Scientist: The target is the Mor transcription activator domain-containing protein from Bacteroidales, possibly just one domain of it.

Target sequence: MKVFEILNFNREPLKRLQQAGIRIEDVEYIDLYNDYRVMLGGGEKVSYIVATLADRYHVSERKVYTLIKRYGRECSAQVLGESKA

Starting nanobody: QVQLQESGGGSVQAGGSLRLSCVASGSDSRARPMDWYRQAPGKQRELVAGIVGDSATRYGDFVKGRFTISRDNAKNTVYLQMDSLKPEDTAVYYCAARVFLRPGSYEVYWGHGTQVTVSS

Modelled complex:
């Protein structure tokens, strides 16, 4: 499948992600965020979680804080919403 | 799969020192966090110290510089040097290892615990 065909077929969902401020490269650290969620749910302190994930994913603690903030941001998932009551 | 064995517990008078050891087996990774927890009767288990990687350390607020965590990767061993011990440090001390099975899934492996008793 050519790159053009993938983009053309997925044009509308990709545009919705872009309008929500979500970049394709944001998928790179999904695993880190899943680890964050499970550690937080287990009662671990955020500073300990950040140190653990920085070591595990070979990034700085500052980068981990930035990623957590970015992935935790709420979006209006229906920015083009067609919702009905 | 990680098996943890603590040692070094015992009885000591207030102001004394003890050195706890935790030997991990079935583990090949030094990146995995290793922690010491303690639990006194009627209390919840609480973090004493943790070490991540080679030197990133964290301590519970009550430690106030009295305890030092370290590791010897060649022996797969984590140490807790406990100085200036107080009667309130009396507890069972547990070694814990966190192993991520996959993203969003981890297990905490616990040792059997070693009793530390500090008499006044």
């Amino acid at each position: 499948m050519k790159v053009f065909e993938i983009l053309n077929f997925n044009r509308e969902p990709l545009k919705r992600l872009q309008q929500a401020g979500i970049r394709i490269e944001d998928v790179e650290y999904i695993d880190l965020y899943n680890d964050y969620r499970v550690m937080l749910g287990g009662g671990e302190k955020v500073s300990y979680i950040v140190a653990t994930l920085a070591d595990r994913y070979h990034v700085s603690e500052r980068k981990v804080y930035t990623l957590i903030k970015r992935y935790g941001r709420e979006c209006s998932a229906q920015v083009l919403g067609e919702s009905k009551a | 799969q990680v098996q943890l064995q603590e040692s070094g517990g015992g009885s000591v008078q207030a102001g004394g020192s003890l050195r706890l050891s935790c030997v991990a087996s079935g583990s090949d990774s030094r990146a995995r966090p290793m922690d010491w927890y303690r639990q006194a009767p009627g209390k919840q288990r609480e973090l004493v110290a943790g070490i991540v990687g080679d030197s990133a350390t964290r301590y519970g607020d009550f430690v106030k510089g009295r305890f030092t965590i370290s590791r010897d990767n060649a022996k797969n061993t984590v140490y807790l040097q406990m100085d200036s011990l107080k009667p309130e440090d009396t507890a069972v001390y547990y070694c814990a290892a966190r192993v991520f099975l996959r993203p969003g899934s981890y297990e905490v492996y616990w040792g059997h615990g070693t009793q530390v008793t500090v008499s006044s």

Colleague: All structures and binding effects here are computed predictions, not measurements.

Scientist: Numbering sequentially along each chain, would R30S/S105Y be worth keeping for binding?

Colleague: Yes, predicted binding improves, and this variant becomes the template. Binder position 30, in CDR1, has no lasting contact as Arg or Ser, and 105, in CDR3, only grazes target Asp35 and Val38 as Ser or Tyr. Elsewhere, binder Phe100 loses touch with target Thr52, while binder Arg32 gains a salt bridge to target Asp55. That bridge may explain the gain, but neither substitution can take the credit alone.

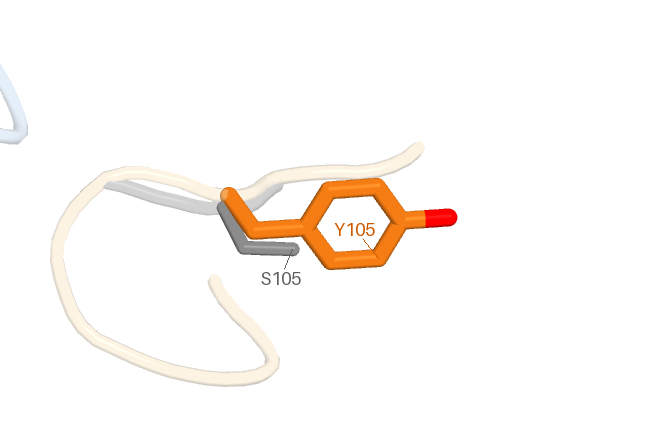
S105Y is shown with no target residue close enough to draw; close-ups use gray for the old side chain, orange for the new and blue for the target. In every panel, a dashed line is a polar contact in that particular model; the description keeps to bonds found in a majority of the models.

Scientist: R98T/F100Y: good idea or bad idea?

Colleague: Bad idea; predicted affinity drops sharply, and no reliable binding arrangement emerges. In the template's CDR3, Arg98 lies against target Met39 and forms a salt bridge with Glu44, while Phe100 rests on target Asp35, Met39 and Arg56. Threonine is short and uncharged, and tyrosine adds a hydroxyl needing room and a partner. Either could be responsible.

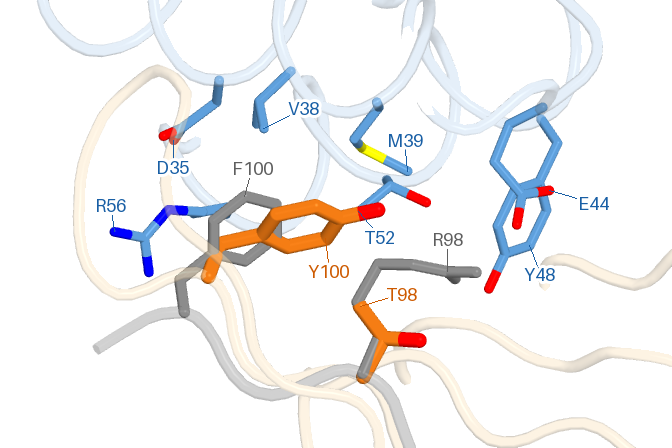
R98T/F100Y is laid onto the template's pose near target Asp35, Met39, Glu44 and Arg56.

Scientist: What's G104K/Y106F likely to do to binding?

Colleague: Likely diminish it greatly; the model cannot place this variant with confidence. In the template's CDR3, the Gly104 backbone hydrogen-bonds to target Asp35, and Tyr106 covers target Val38 and Met39. Adding a long side chain at one and removing a hydroxyl at the other could each disturb the loop.

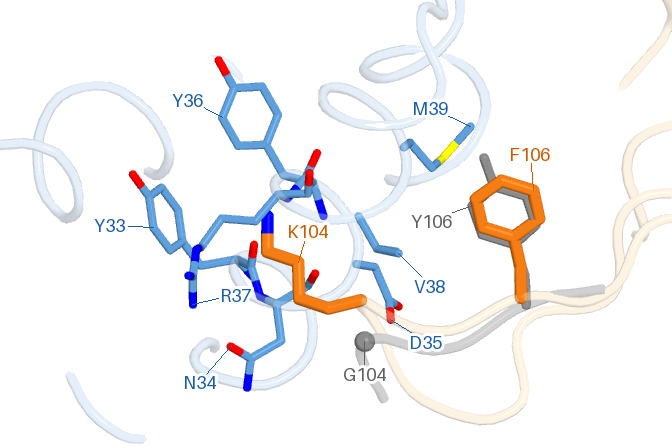
G104K/Y106F is overlaid on the template's pose beside target Asp35, Val38 and Met39.

Scientist: Is the F100L variant worth synthesizing for tighter binding?

Colleague: No, it is predicted to bind far worse, with no dependable placement. Leucine is still hydrophobic, so greasiness alone seems insufficient. Binder Phe100's flat ring probably fits across target Asp35, Met39 and Arg56 in a way a branched chain cannot.

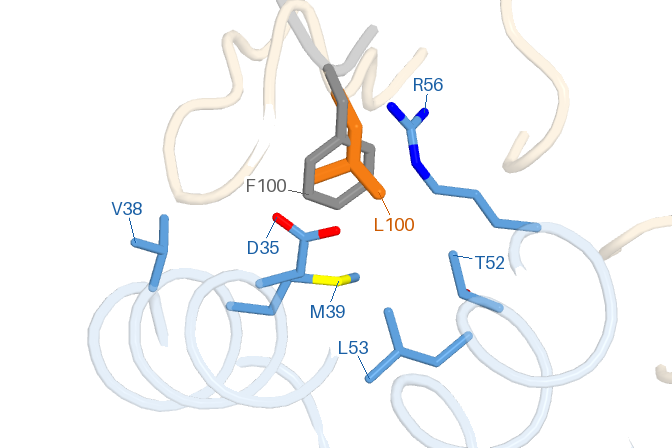
F100L is shown with target Asp35, Met39, Thr52 and Arg56.

Scientist: If R58I/Y106T were adopted, would it be worth keeping?

Colleague: No, computed binding declines steeply, and the docking becomes uncertain. The template's Arg58, in CDR2, pairs with target Glu44 and leans on Tyr48. Isoleucine cannot supply that charge, and threonine offers target Val38 and Met39 much less surface than binder Tyr106 does. The two effects can't be separated.

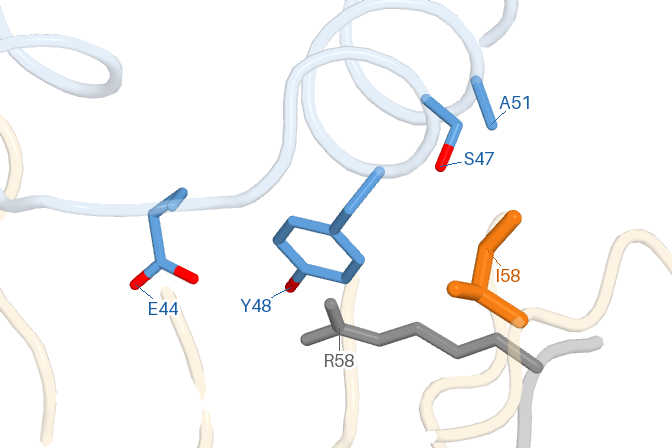
R58I is shown with target Glu44, Ser47, Tyr48 and Ala51.

Scientist: Y106F alone: good idea or bad?

Colleague: Bad idea; predicted binding drops. Binder Phe106 still sits on target Val38 and Met39, and binder Phe100 even regains target Thr52, so the contacts don't explain the loss. The tyrosine hydroxyl evidently contributes, perhaps by supporting the loop's shape.

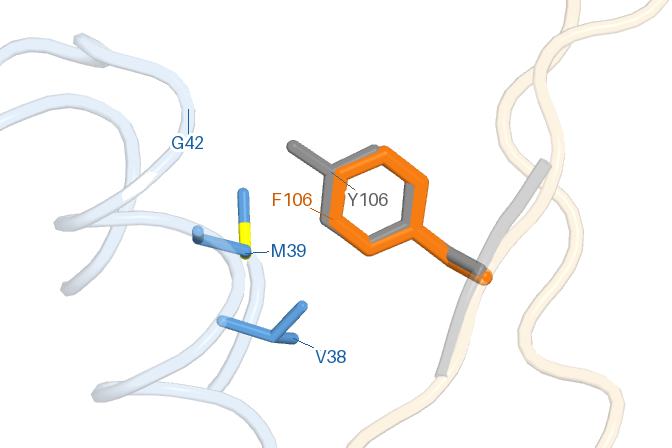
Y106F is shown with target Val38, Met39 and Gly42.

Scientist: What's G104K likely to do by itself?

Colleague: Likely weaken binding severely, leaving no convincing complex. Lysine might seem a natural partner for target Asp35, but binder Gly104 bonds to it through the backbone. That close approach may require glycine's small size or unusual backbone angles. This substitution alone is enough to account for the G104K/Y106F result.

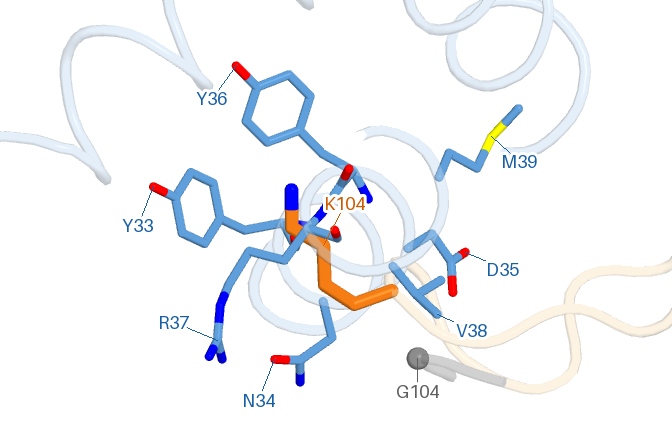
G104K is laid onto the template's pose near target Asn34, Asp35 and Val38.

Scientist: Is R58Y/Y106I worth synthesizing?

Colleague: No, it is expected to bind much worse. Binder Tyr58 lies against target Ser47 and Tyr48 but gives up the salt bridge to Glu44, which instead accepts a hydrogen bond from the binder's framework Tyr37. Binder Ile106 touches target Asp35 as well as Val38 and Met39. The new contacts apparently cannot make up for the lost charge, the lost tyrosine at 106, or both.

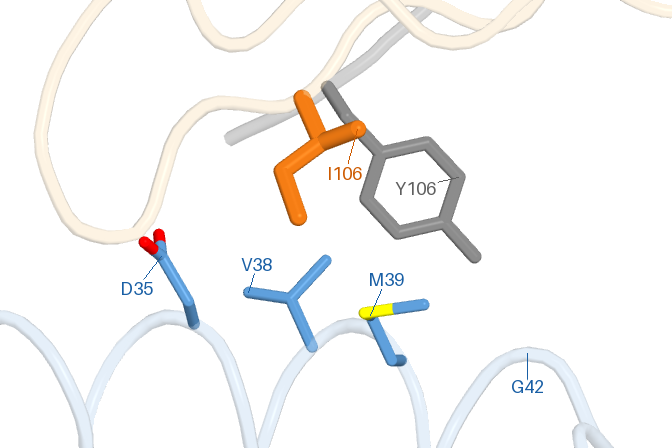
Y106I is shown with target Asp35, Val38, Met39 and Gly42.

Scientist: Would P103I/Y106F be worth adopting?

Colleague: No, predicted binding falls a long way, with no trustworthy placement. The template's Pro103, in CDR3, rests on target Asp31, and its ring may shape the turn beside Gly104. Y106F alone is less damaging and keeps its contacts with target Val38 and Met39, which suggests that replacing the proline adds to the harm.

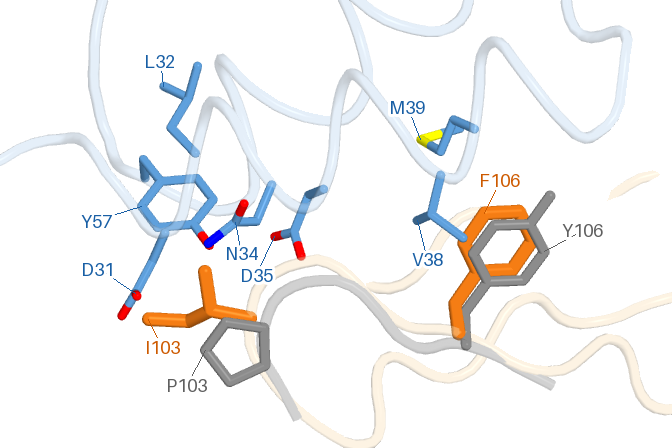
P103I/Y106F is overlaid on the template's pose near target Asp31, Val38 and Met39.

Scientist: And R32I/D35Y, good idea or bad?

Colleague: Bad idea; modelled affinity plunges, and the binder's position is unresolved. These substitutions remove two polar links from CDR1: binder Arg32's salt bridge to target Asp55, and binder Asp35's hydrogen bond to target Tyr48. Isoleucine cannot pair with an acid, and a bulky tyrosine may crowd the interface. Which matters more is unclear.

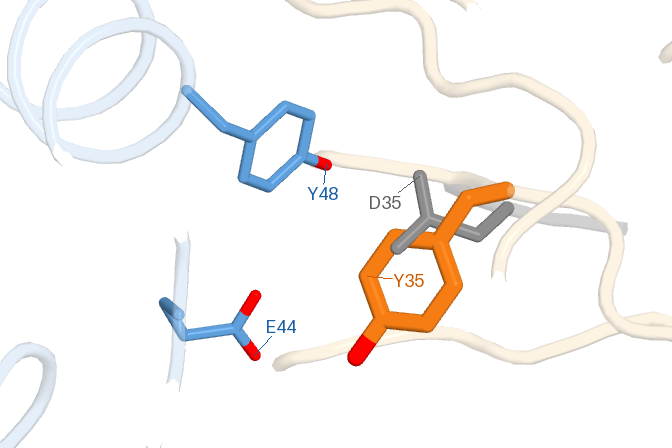
The binder's D35Y is shown with target Glu44 and Tyr48.

Scientist: What's F100D/Y105N likely to do?

Colleague: Likely cut binding drastically; no credible arrangement is predicted. Binder Asp100 would put a negative charge near target Asp35 and remove the ring covering Met39. Binder Tyr105 only brushes target Asp35 and Val38, so position 100 is the likelier cause, though it isn't isolated here.

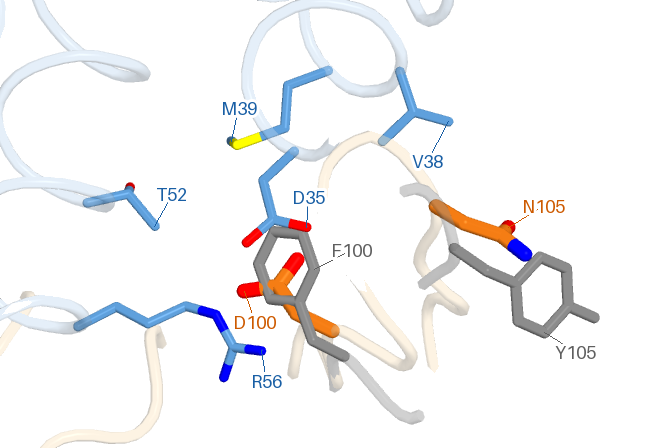
F100D/Y105N is laid onto the template's pose near target Asp35, Val38, Met39 and Arg56.

Scientist: Is P33I/M34I worth making for tighter binding?

Colleague: Yes, likely worth it: predicted binding improves, and it becomes the template. In CDR1, Pro33 only skims target Tyr48 and Thr52, whereas Ile33 settles against Thr52. Binder position 34 has no sustained target contact either way, and binder Asp35 loses its hydrogen bond to target Tyr48. Closer packing may outweigh that loss, though M34I could also help from within the fold.

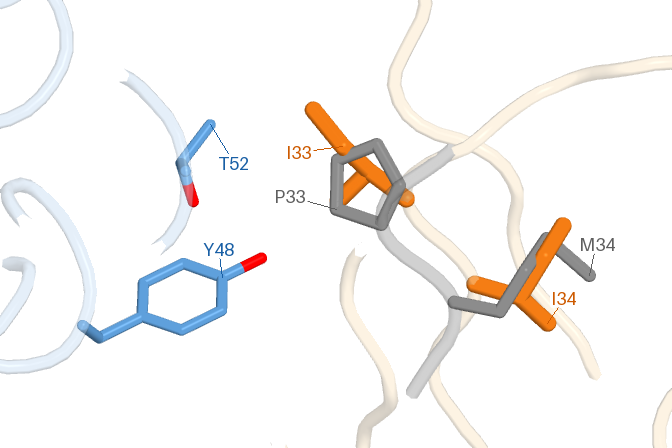
P33I/M34I is shown with target Tyr48 and Thr52.

Scientist: If P103I/Y105G were adopted, would it be worth keeping?

Colleague: No, computed binding declines heavily, and the complex is poorly defined. The binder gives up Pro103, which sits on target Asp31, and Tyr105, which lightly touches target Asp35 and Val38. Losing a proline and gaining a glycine could both loosen CDR3. Both P103I variants fare badly, but each carries a second substitution.

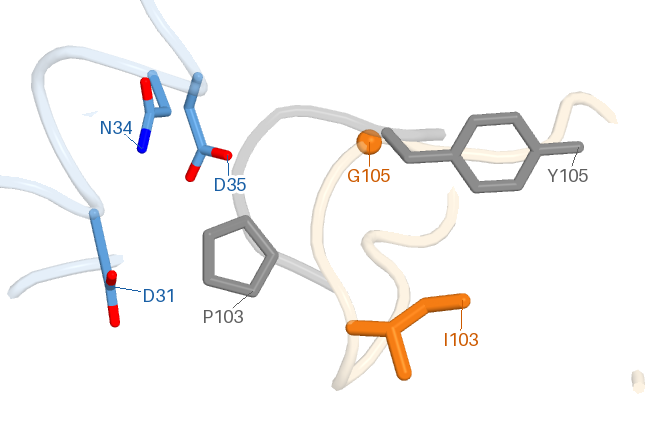
P103I/Y105G is overlaid on the template's pose near target Asp31, Asn34 and Asp35.

Scientist: G53Y: good or bad for binding?

Colleague: Bad; predicted affinity drops. This CDR2 position only grazes target Asp55 as glycine or tyrosine, and binder Asp35 recovers its hydrogen bond to target Tyr48. The contacts don't account for the decline; the loop may simply prefer glycine's flexibility.

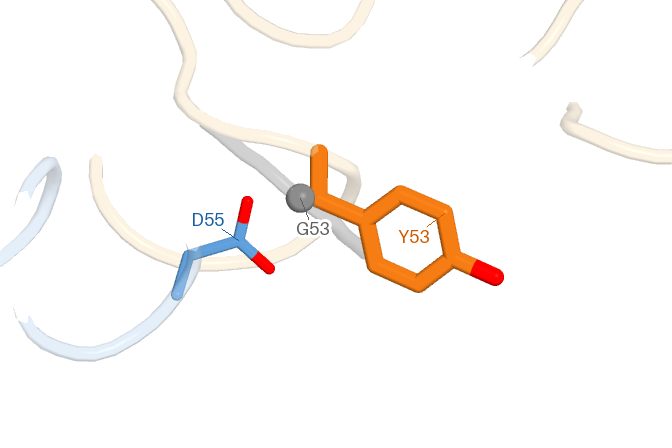
G53Y is shown with target Asp55.

Scientist: What's G53A/F100W likely to do?

Colleague: Likely reduce binding a great deal, though the modelled contacts hardly show why. Binder Ala53 still skims target Asp55, binder Trp100 meets target Asp35, Met39 and Arg56 as phenylalanine does, and binder Arg32 adds packing against target Asp55. The larger ring may fit awkwardly, or losing the glycine may strain CDR2.

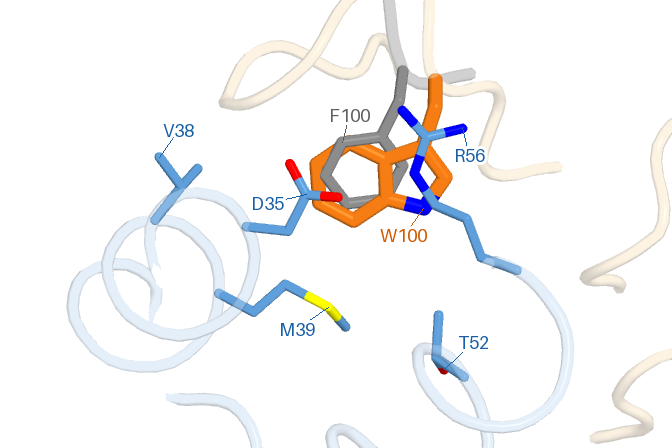
F100W is shown with target Asp35, Met39, Thr52 and Arg56.

Scientist: Is the I33N variant worth synthesizing?

Colleague: Yes, it is predicted to bind better, and it becomes the template. Binder Ile33 merely presses on target Thr52, whereas Asn33 hydrogen-bonds to both Thr52 and Tyr48. Their hydroxyls seem to suit a small amide better than a hydrocarbon. Binder Arg98 also gains a hydrogen bond to target Tyr48, and binder Phe100 reaches target Thr52 again.

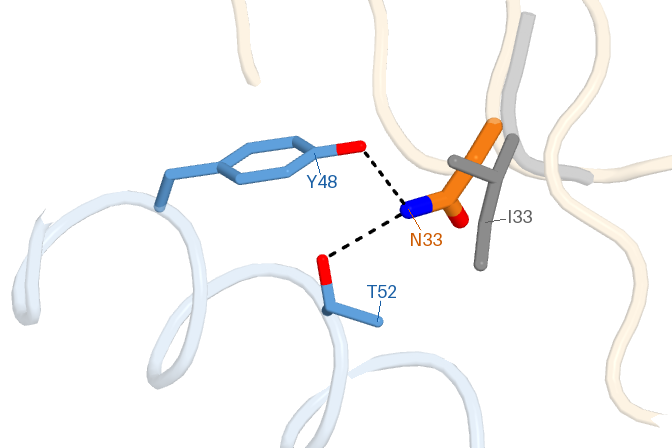
I33N is shown with target Tyr48 and Thr52.

Scientist: Which design comes out best overall?

Colleague: That one, carrying R30S/P33N/M34I/S105Y relative to the start. Its predicted binding is far better than the starting nanobody's, with moderate confidence in the interface.

Final sequence: QVQLQESGGGSVQAGGSLRLSCVASGSDSSARNIDWYRQAPGKQRELVAGIVGDSATRYGDFVKGRFTISRDNAKNTVYLQMDSLKPEDTAVYYCAARVFLRPGYYEVYWGHGTQVTVSS

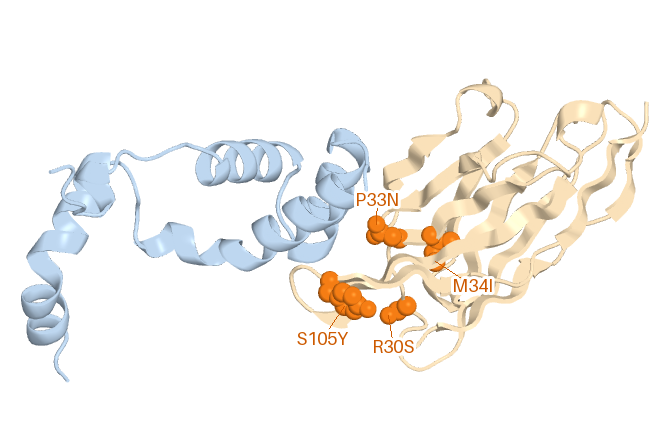
The final complex shows the target in pale blue, the binder in pale orange and side chains that differ from the start as orange spheres.

Scientist: So what does this target want from a binder?

Colleague: The predictions favor a mixture of charge pairing, hydrogen bonds and close packing on a mostly helical surface. Binder Arg58 and Arg98 pair with Glu44 in a target loop, and binder Arg32 pairs with target Asp55. Every variant replacing one of these arginines fares much worse, though always with another substitution present. Binder position 33 does best with asparagine, bonding to target Tyr48 and Thr52. Binder Val52, never varied, lies against target Tyr48 and Asp55.

In CDR3, the predictions favor phenylalanine at 100 and tyrosine at 106, together covering target Met39, with Val38 under the tyrosine. Between them, they favor Pro103 against target Asp31 and Gly104 with its backbone bonded to target Asp35. They argue against adding bulk at binder Gly53 or Gly104, trading the arginines for neutral residues, and assuming that conservative swaps such as F100L or Y106F are harmless.